Mutational analysis of a minibinder to a Roadblock/LAMTOR2 domain protein

The target is a Roadblock/LAMTOR2 domain-containing protein from Mucorales.

Target sequence: MESNFNQVCSRLFYSGLLVAMVTDRDGVVILKSSVCDEAKEAMIEPTMPTKFTIANNQASKLGLEHNKSIISVYEQYQVIQLDQSPLIITVIANSKANTGLFMNLGNDLLKLTEPLVNALNE

Starting minibinder sequence: MEKLEDGPYYEIIFLLKKKPKASLTFEEILEKLREAAKKRGKKIVKLTIEYFEDGSLAILVNDPDITFDEAFEIVAEALGDNYEIVEVR

Here is the predicted structure of the unmutated complex.
């Protein structure tokens, strides 16, 4: 699984991918891939996934169904977060890069991690 | 590289329900929002889009250069053909 995860992510580093990771809801990293060590160090703070979970909870309290994905755009980067309970997939990319590429990556990672989710739910 | 901004609370939250014939992708939604903002001399710098399983959206705006009225006009123009704004906070 780790090698497949890295292979799927690595094809997008030239397209602006900076970090992709799979964590639990507490931010414990299970899988990660980054374009370089500097991006890894800057973007893998233990609290980053929980910050996006908190934002997700604010919107869902308004009566909407299950939140599936969150896309945050900042000046220099964009963050795509996908909820695959009990896991969180986080993709961080250059803000000028094609968002659709990273949504597709996120969906590929959902499929890749499904066996892990099934094992955890046992 | 700069750390991500810590902000679990957004200033303006739009909740949108998908109209039956709507078929926009996330990329198309973002492009429409940026185009509507550009018409008003605004560049969207901080924006979160939450996509729900039933096709509903939450658009979260935390940008000091965009007023409530401007944000509403941007969202209504960009998405009004495909989504209905059902709540704003």
């Amino acid at each position: 699984m780790e090698s497949n995860f890295n292979q799927v992510c690595s094809r997008l580093f030239y397209s602006g991918l900076l970090v992709a990771m799979v964590t639990d809801r507490d931010g414990v990293v299970i899988l990660k891939s980054s374009v370089c060590d500097e991006a890894k160090e800057a973007m893998i703070e233990p609290t980053m996934p929980t910050k996006f979970t908190i934002a997700n909870n604010q919107a869902s309290k308004l009566g909407l169904e299950h939140n599936k994905s969150i896309i945050s755009v900042y000046e220099q980067y964009q963050v795509i977060q996908l909820d695959q309970s009990p896991l969180i997939i986080t993709v961080i990319a250059n803000s000028k890069a094609n968002t659709g590429l990273f949504m597709n990556l996120g969906n590929d990672l959902l499929k890749l991690t499904e066996p892990l989710v099934n094992a955890l739910n046992e | 590289m700069e750390k991500l901004e810590d902000g679990p609370y957004y200033e303006i939250i739009f909740l949108l329900k998908k109209k039956p014939k709507a078929s926009l992708t996330f990329e198309e939604i973002l492009e429409k929002l940026r185009e509507a903002a550009k018409k008003r001399g605004k560049k969207i710098v901080k924006l979160t889009i939450e996509y729900f399983e039933d096709g509903s959206l939450a658009i979260l705006v935390n940008d000091p250069d965009i007023t409530f009225d401007e944000a509403f006009e941007i969202v209504a123009e960009a998405l009004g053909d495909n989504y209905e704004i059902v709540e704003v906070r």

All structures and binding effects described here are computed predictions, not experimental measurements.

(1) The first candidate combines P8->I, Y51->E and D54->S and scores far above the starting design. In binder strand 2, E51 keeps the backbone pairing with target K68 and S69 and adds a hydrogen bond to S69. In the following loop, S54 hydrogen-bonds to target E65, where D54 had placed a like charge. Both changes plausibly help, while position 8 makes no lasting contact, but the pose also shifts and credit cannot be assigned. This candidate becomes the working design.

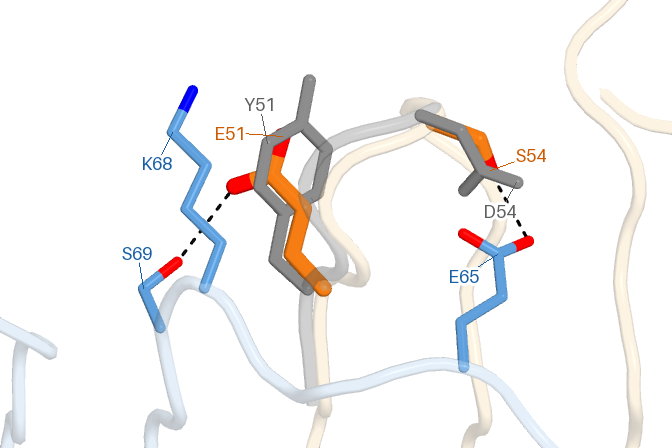
Y51->E and D54->S near target E65, K68 and S69, with old side chains gray, new ones orange and target residues blue. Throughout, dashed lines are the polar contacts of just the one model drawn; the text goes by what most predictions agree on, which may be fewer bonds.

(2) With T48->L, E50->A and S56->H, the candidate scores below the working design. Strand 2 gives up the hydrogen bonds from T48 to target S72 and from E50 to target N67, and in the shifted pose S54 loses its bonds to target E65. New packing of L48 against target I70, and of H56 in strand 3 against target L64, apparently cannot replace these polar contacts.

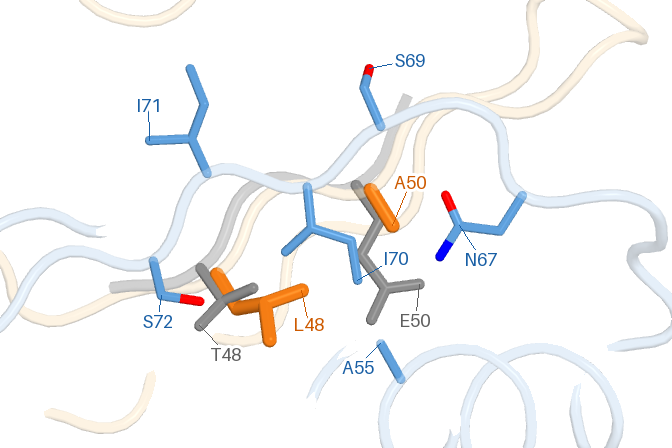
T48->L and E50->A beside target N67, I70 and S72.

(3) Pairing L15->V with E51->L also scores below the working design. In strand 1, valine still reaches target L64. L51 preserves the backbone pairing, but its nonpolar side chain cannot hydrogen-bond to target S69, and binder I49 stops packing against target I71. Either loss may contribute.

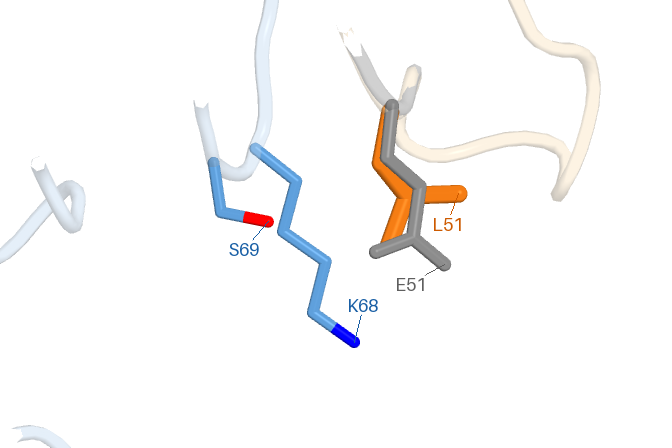
E51->L beside target K68 and S69.

(4) The candidate carrying M1->N and E27->A scores above the working design. The binder's N-terminal residue loses its contact with target Y74, while position 27 in helix 1 moves its packing from target G100 to T99. A small, helix-favoring alanine may suit this uncharged spot better than glutamate, although its effect is not isolated. Both mutations are kept.

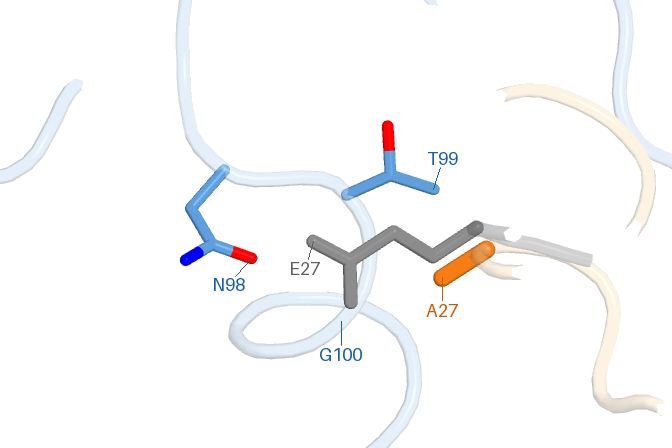
E27->A facing target N98, T99 and G100.

(5) E50->S and R89->N together score below the working design. E50 hydrogen-bonds to target N67 and lies against N67 and I70, whereas the shorter serine only grazes them. The binder's C-terminal R89 has just marginal contacts with target L62 and L64 to lose, so position 50 seems the likelier cause.

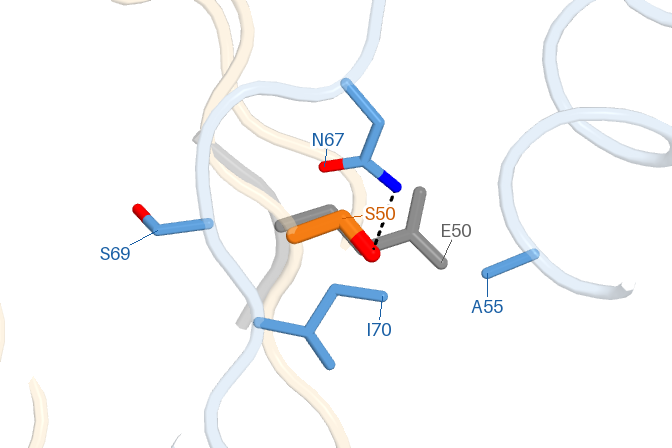
E50->S near target A55, N67, S69 and I70.

(6) A candidate with K46->R and S54->N scores below the working design. Loop position 46 barely reaches the target with either side chain. N54 still touches target E65 but lacks serine's hydrogen bonds, and the bond from E50 to target N67 also disappears. The larger amide may fit this loop less well, despite added packing by binder T48 and E53.

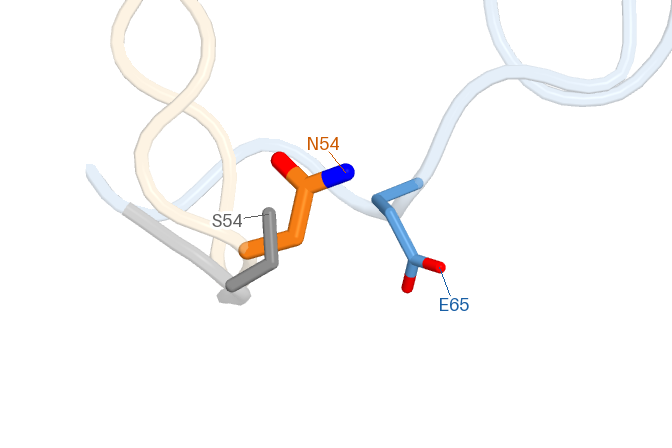
S54->N next to target E65.

(7) Introducing E51->R and F52->Y gives a candidate that scores far below the working design. R51 reverses the charge and loses the extra hydrogen bond to target S69, though the backbone pairing holds. Its strand neighbor Y52 retains phenylalanine's contacts with target L64, E65 and N67 and adds A59 and H66. The lost bond or a poorly accommodated tyrosine hydroxyl could outweigh the wider contact.

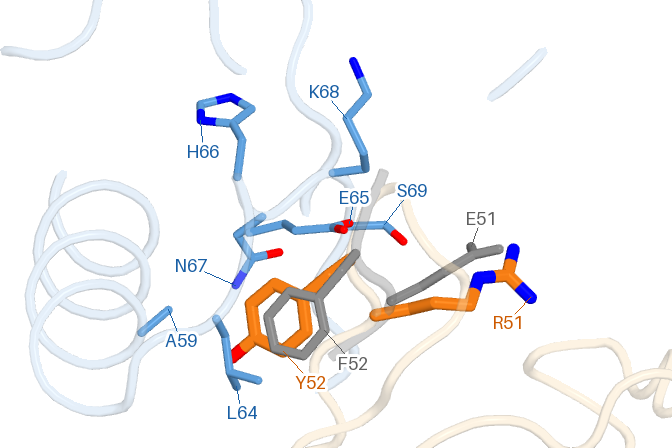
E51->R and F52->Y with target A59 and the segment from L64 to S69.

(8) The combination of G7->N, E50->S and R89->N scores far below the working design. Serine again forfeits the hydrogen bond to target N67 and the packing against I70, and N89 only brushes target L62. The sole difference from candidate 5 is G7->N, which suggests a further cost in that binder loop. Contacts do not explain it, since neither residue at position 7 steadily touches the target.

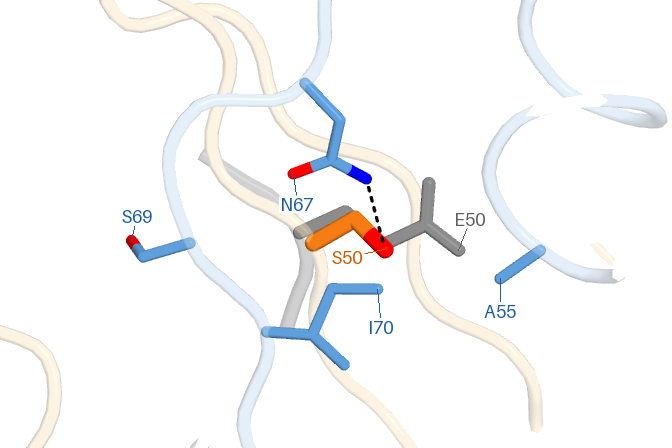
E50->S alongside target A55, N67, S69 and I70.

(9) With L15->F, E50->Q and F52->I, the candidate scores far below the working design. F15 reaches target L62 as well as L64, and I52 keeps the partners of F52. Q50 packs as glutamate does but makes no hydrogen bond to target N67, and S54 loses a bond to target E65. Preserved packing appears insufficient, though no single mutation can be blamed.

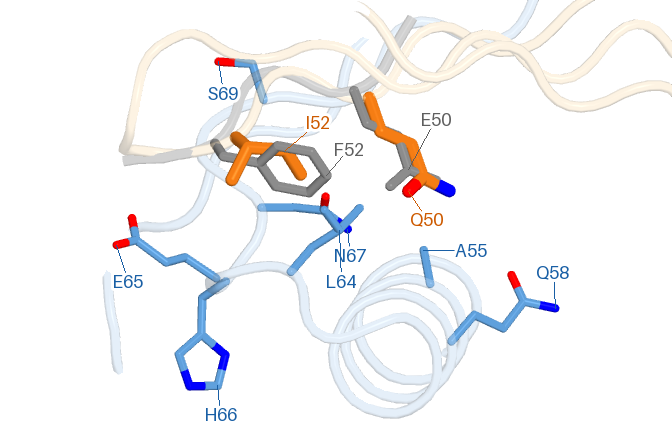
E50->Q and F52->I near target L64, E65, N67 and S69.

(10) F52->S alone scores below the working design. Serine gains a hydrogen bond to target E65 but gives up packing against L64 and N67, and binder E53 loses its backbone bond to target H66. The phenyl ring probably both fills space against this target loop and steadies the adjacent binder backbone.

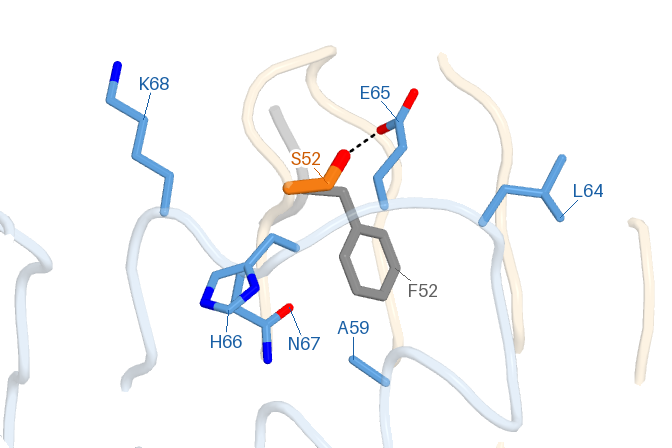
F52->S with target A59 and the segment from L64 to K68.

(11) The pair E50->P and E51->Q scores far below the working design. No reliable pose is predicted, so the fate of the bonds to target N67, K68 and S69 is unknown. Proline lacks an amide hydrogen and restricts the backbone, so it may distort the pairing strand.

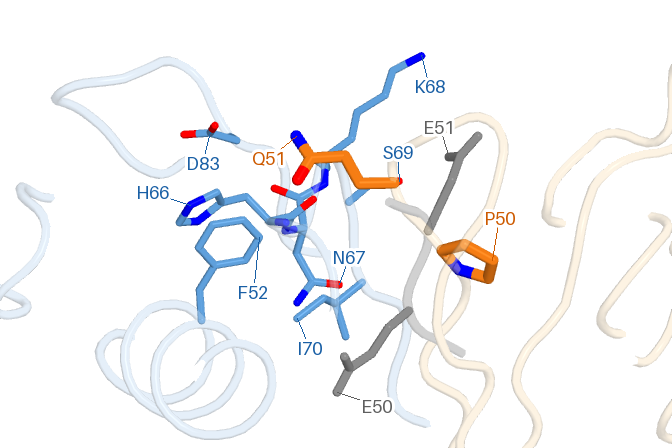
E50->P and E51->Q laid onto the working design's pose, near target N67, K68, S69 and I70.

(12) L30->F with F52->W likewise scores far below the working design. Beforehand, L30 in helix 1 rests on target V73 and F52 on target L64, E65 and N67; afterward, the binder cannot be placed with confidence. Both side chains grow, making crowding a possible but unconfirmed cause.

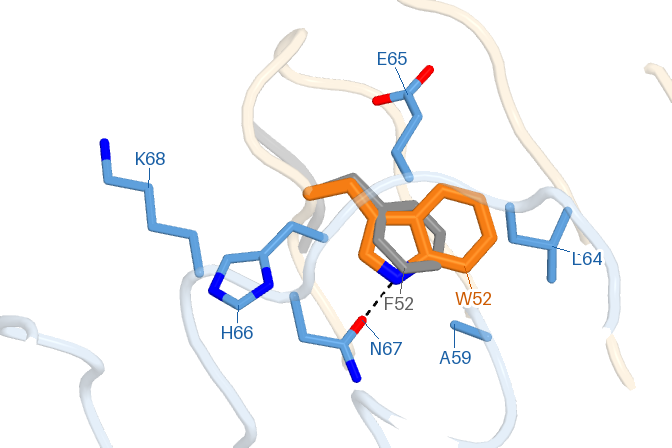
F52->W near target A59, L64, E65 and N67.

(13) The candidate bearing V45->R and E50->Y scores below the working design. At loop position 45, arginine turns a glancing contact into a salt bridge with target E75. Y50 lies against target A55 and I70 but does not hydrogen-bond to N67. The new charge pair may be too little to offset that loss.

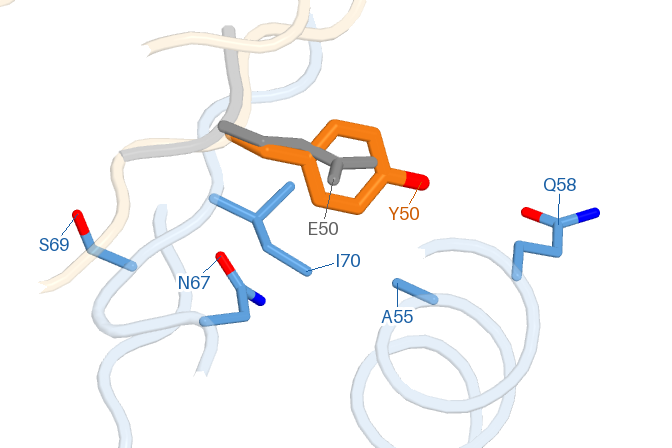
E50->Y beside target A55, Q58, N67 and I70.

(14) Together, L15->W and E50->S score far below the working design. Tryptophan contacts target L62 in addition to L64. Here S50 does hydrogen-bond to target N67, but it lacks glutamate's packing against N67 and I70. The bond alone may be insufficient, or the bulky tryptophan may carry its own cost.

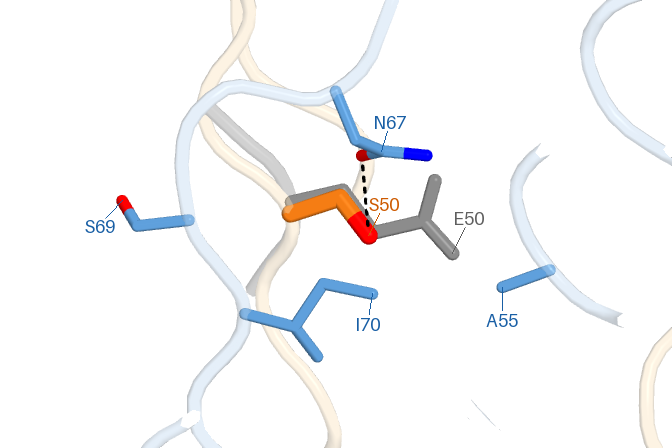
E50->S opposite target A55, N67, S69 and I70.

(15) With V45->T and K46->R, the candidate scores above the working design. T45 forms a backbone hydrogen bond with target E75, which valine only brushed, and binder T48 gains packing against target S72. R46, like lysine, scarcely touches target V73. A longer run of backbone pairing is a plausible explanation, although V45->T is not tested alone. Both mutations are carried forward.

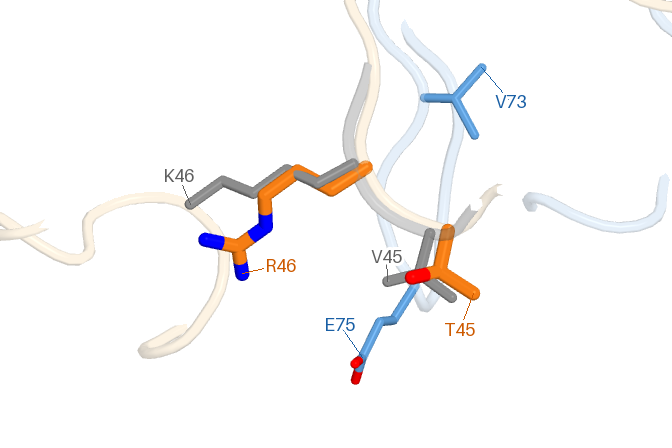
V45->T and K46->R beside target V73 and E75.

(16) The single mutation I29->V scores above the working design and is kept. Neither residue at this helix 1 position steadily contacts the target, so the effect is presumably indirect, perhaps a resettling of the helix around a smaller side chain. Binder A27 now meets target M103, R34 hydrogen-bonds to the backbone of target S95, and E51 packs against target S69. Packing is lost between T48 and target S72 and between I49 and target I71.

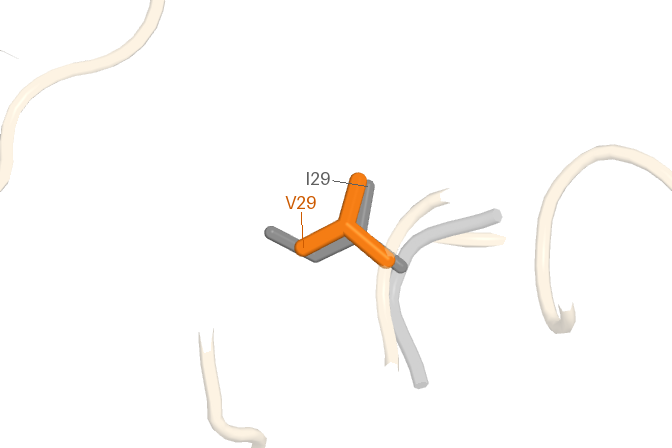
I29->V in the binder, with no target residue close enough to be drawn.

(17) K3->Y combined with E51->S scores below the working design. Loop position 3 has no persistent target contact before or after. S51 maintains the backbone pairing but loses glutamate's additional bond and packing with target S69, perhaps for lack of reach. Binder E53 also loses its backbone bond to target H66, and A27 trades target M103 for T99.

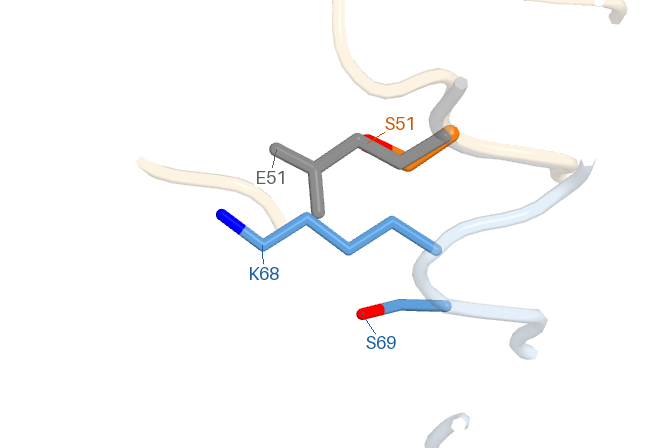
E51->S beside target K68 and S69.

The best design is candidate 16, which scores far above the starting design and has a confidently predicted interface. It carries M1->N, P8->I, E27->A, I29->V, V45->T, K46->R, Y51->E and D54->S.

Final sequence: NEKLEDGIYYEIIFLLKKKPKASLTFAEVLEKLREAAKKRGKKITRLTIEEFESGSLAILVNDPDITFDEAFEIVAEALGDNYEIVEVR

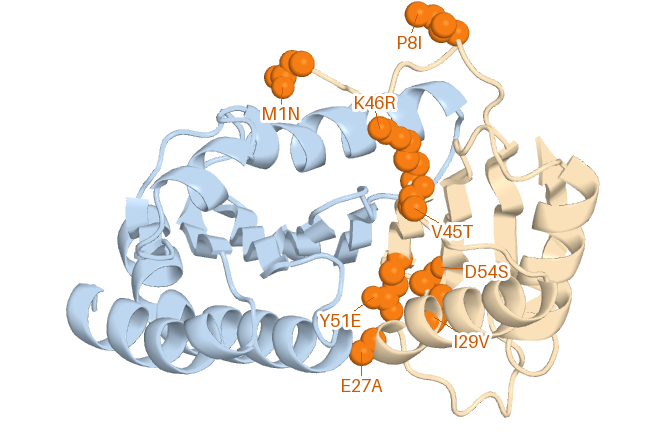
The final complex, with the target pale blue, the binder pale orange and side chains that differ from the start as orange spheres.

The predictions favor a binder that pairs a strand with the target's strand from K68 to V73. Binder L47, I49 and E51 supply the backbone bonds, and T45 and E53 extend them to target E75 and H66. The favored side chains along this stretch are mostly polar: T48 for target S72, E50 for both bonding to target N67 and packing against I70, E51 for target S69, and a small, neutral S54 beside target E65. Nonpolar contact comes from binder L15 and F52 at target L64, and from binder F26, A27 and L30 over target I71, V73, T99 and M103. In that binder helix, valine is preferred to isoleucine at position 29.

The predictions disfavor replacing either glutamate at binder positions 50 and 51, placing proline in the strand, or exchanging F52. Candidates with aromatic residues at binder position 15 or 30 also fare poorly, and added packing or a new salt bridge does not rescue those that lose established hydrogen bonds. Only I29->V and F52->S are tested singly, so the other preferences are inferred from combined mutations.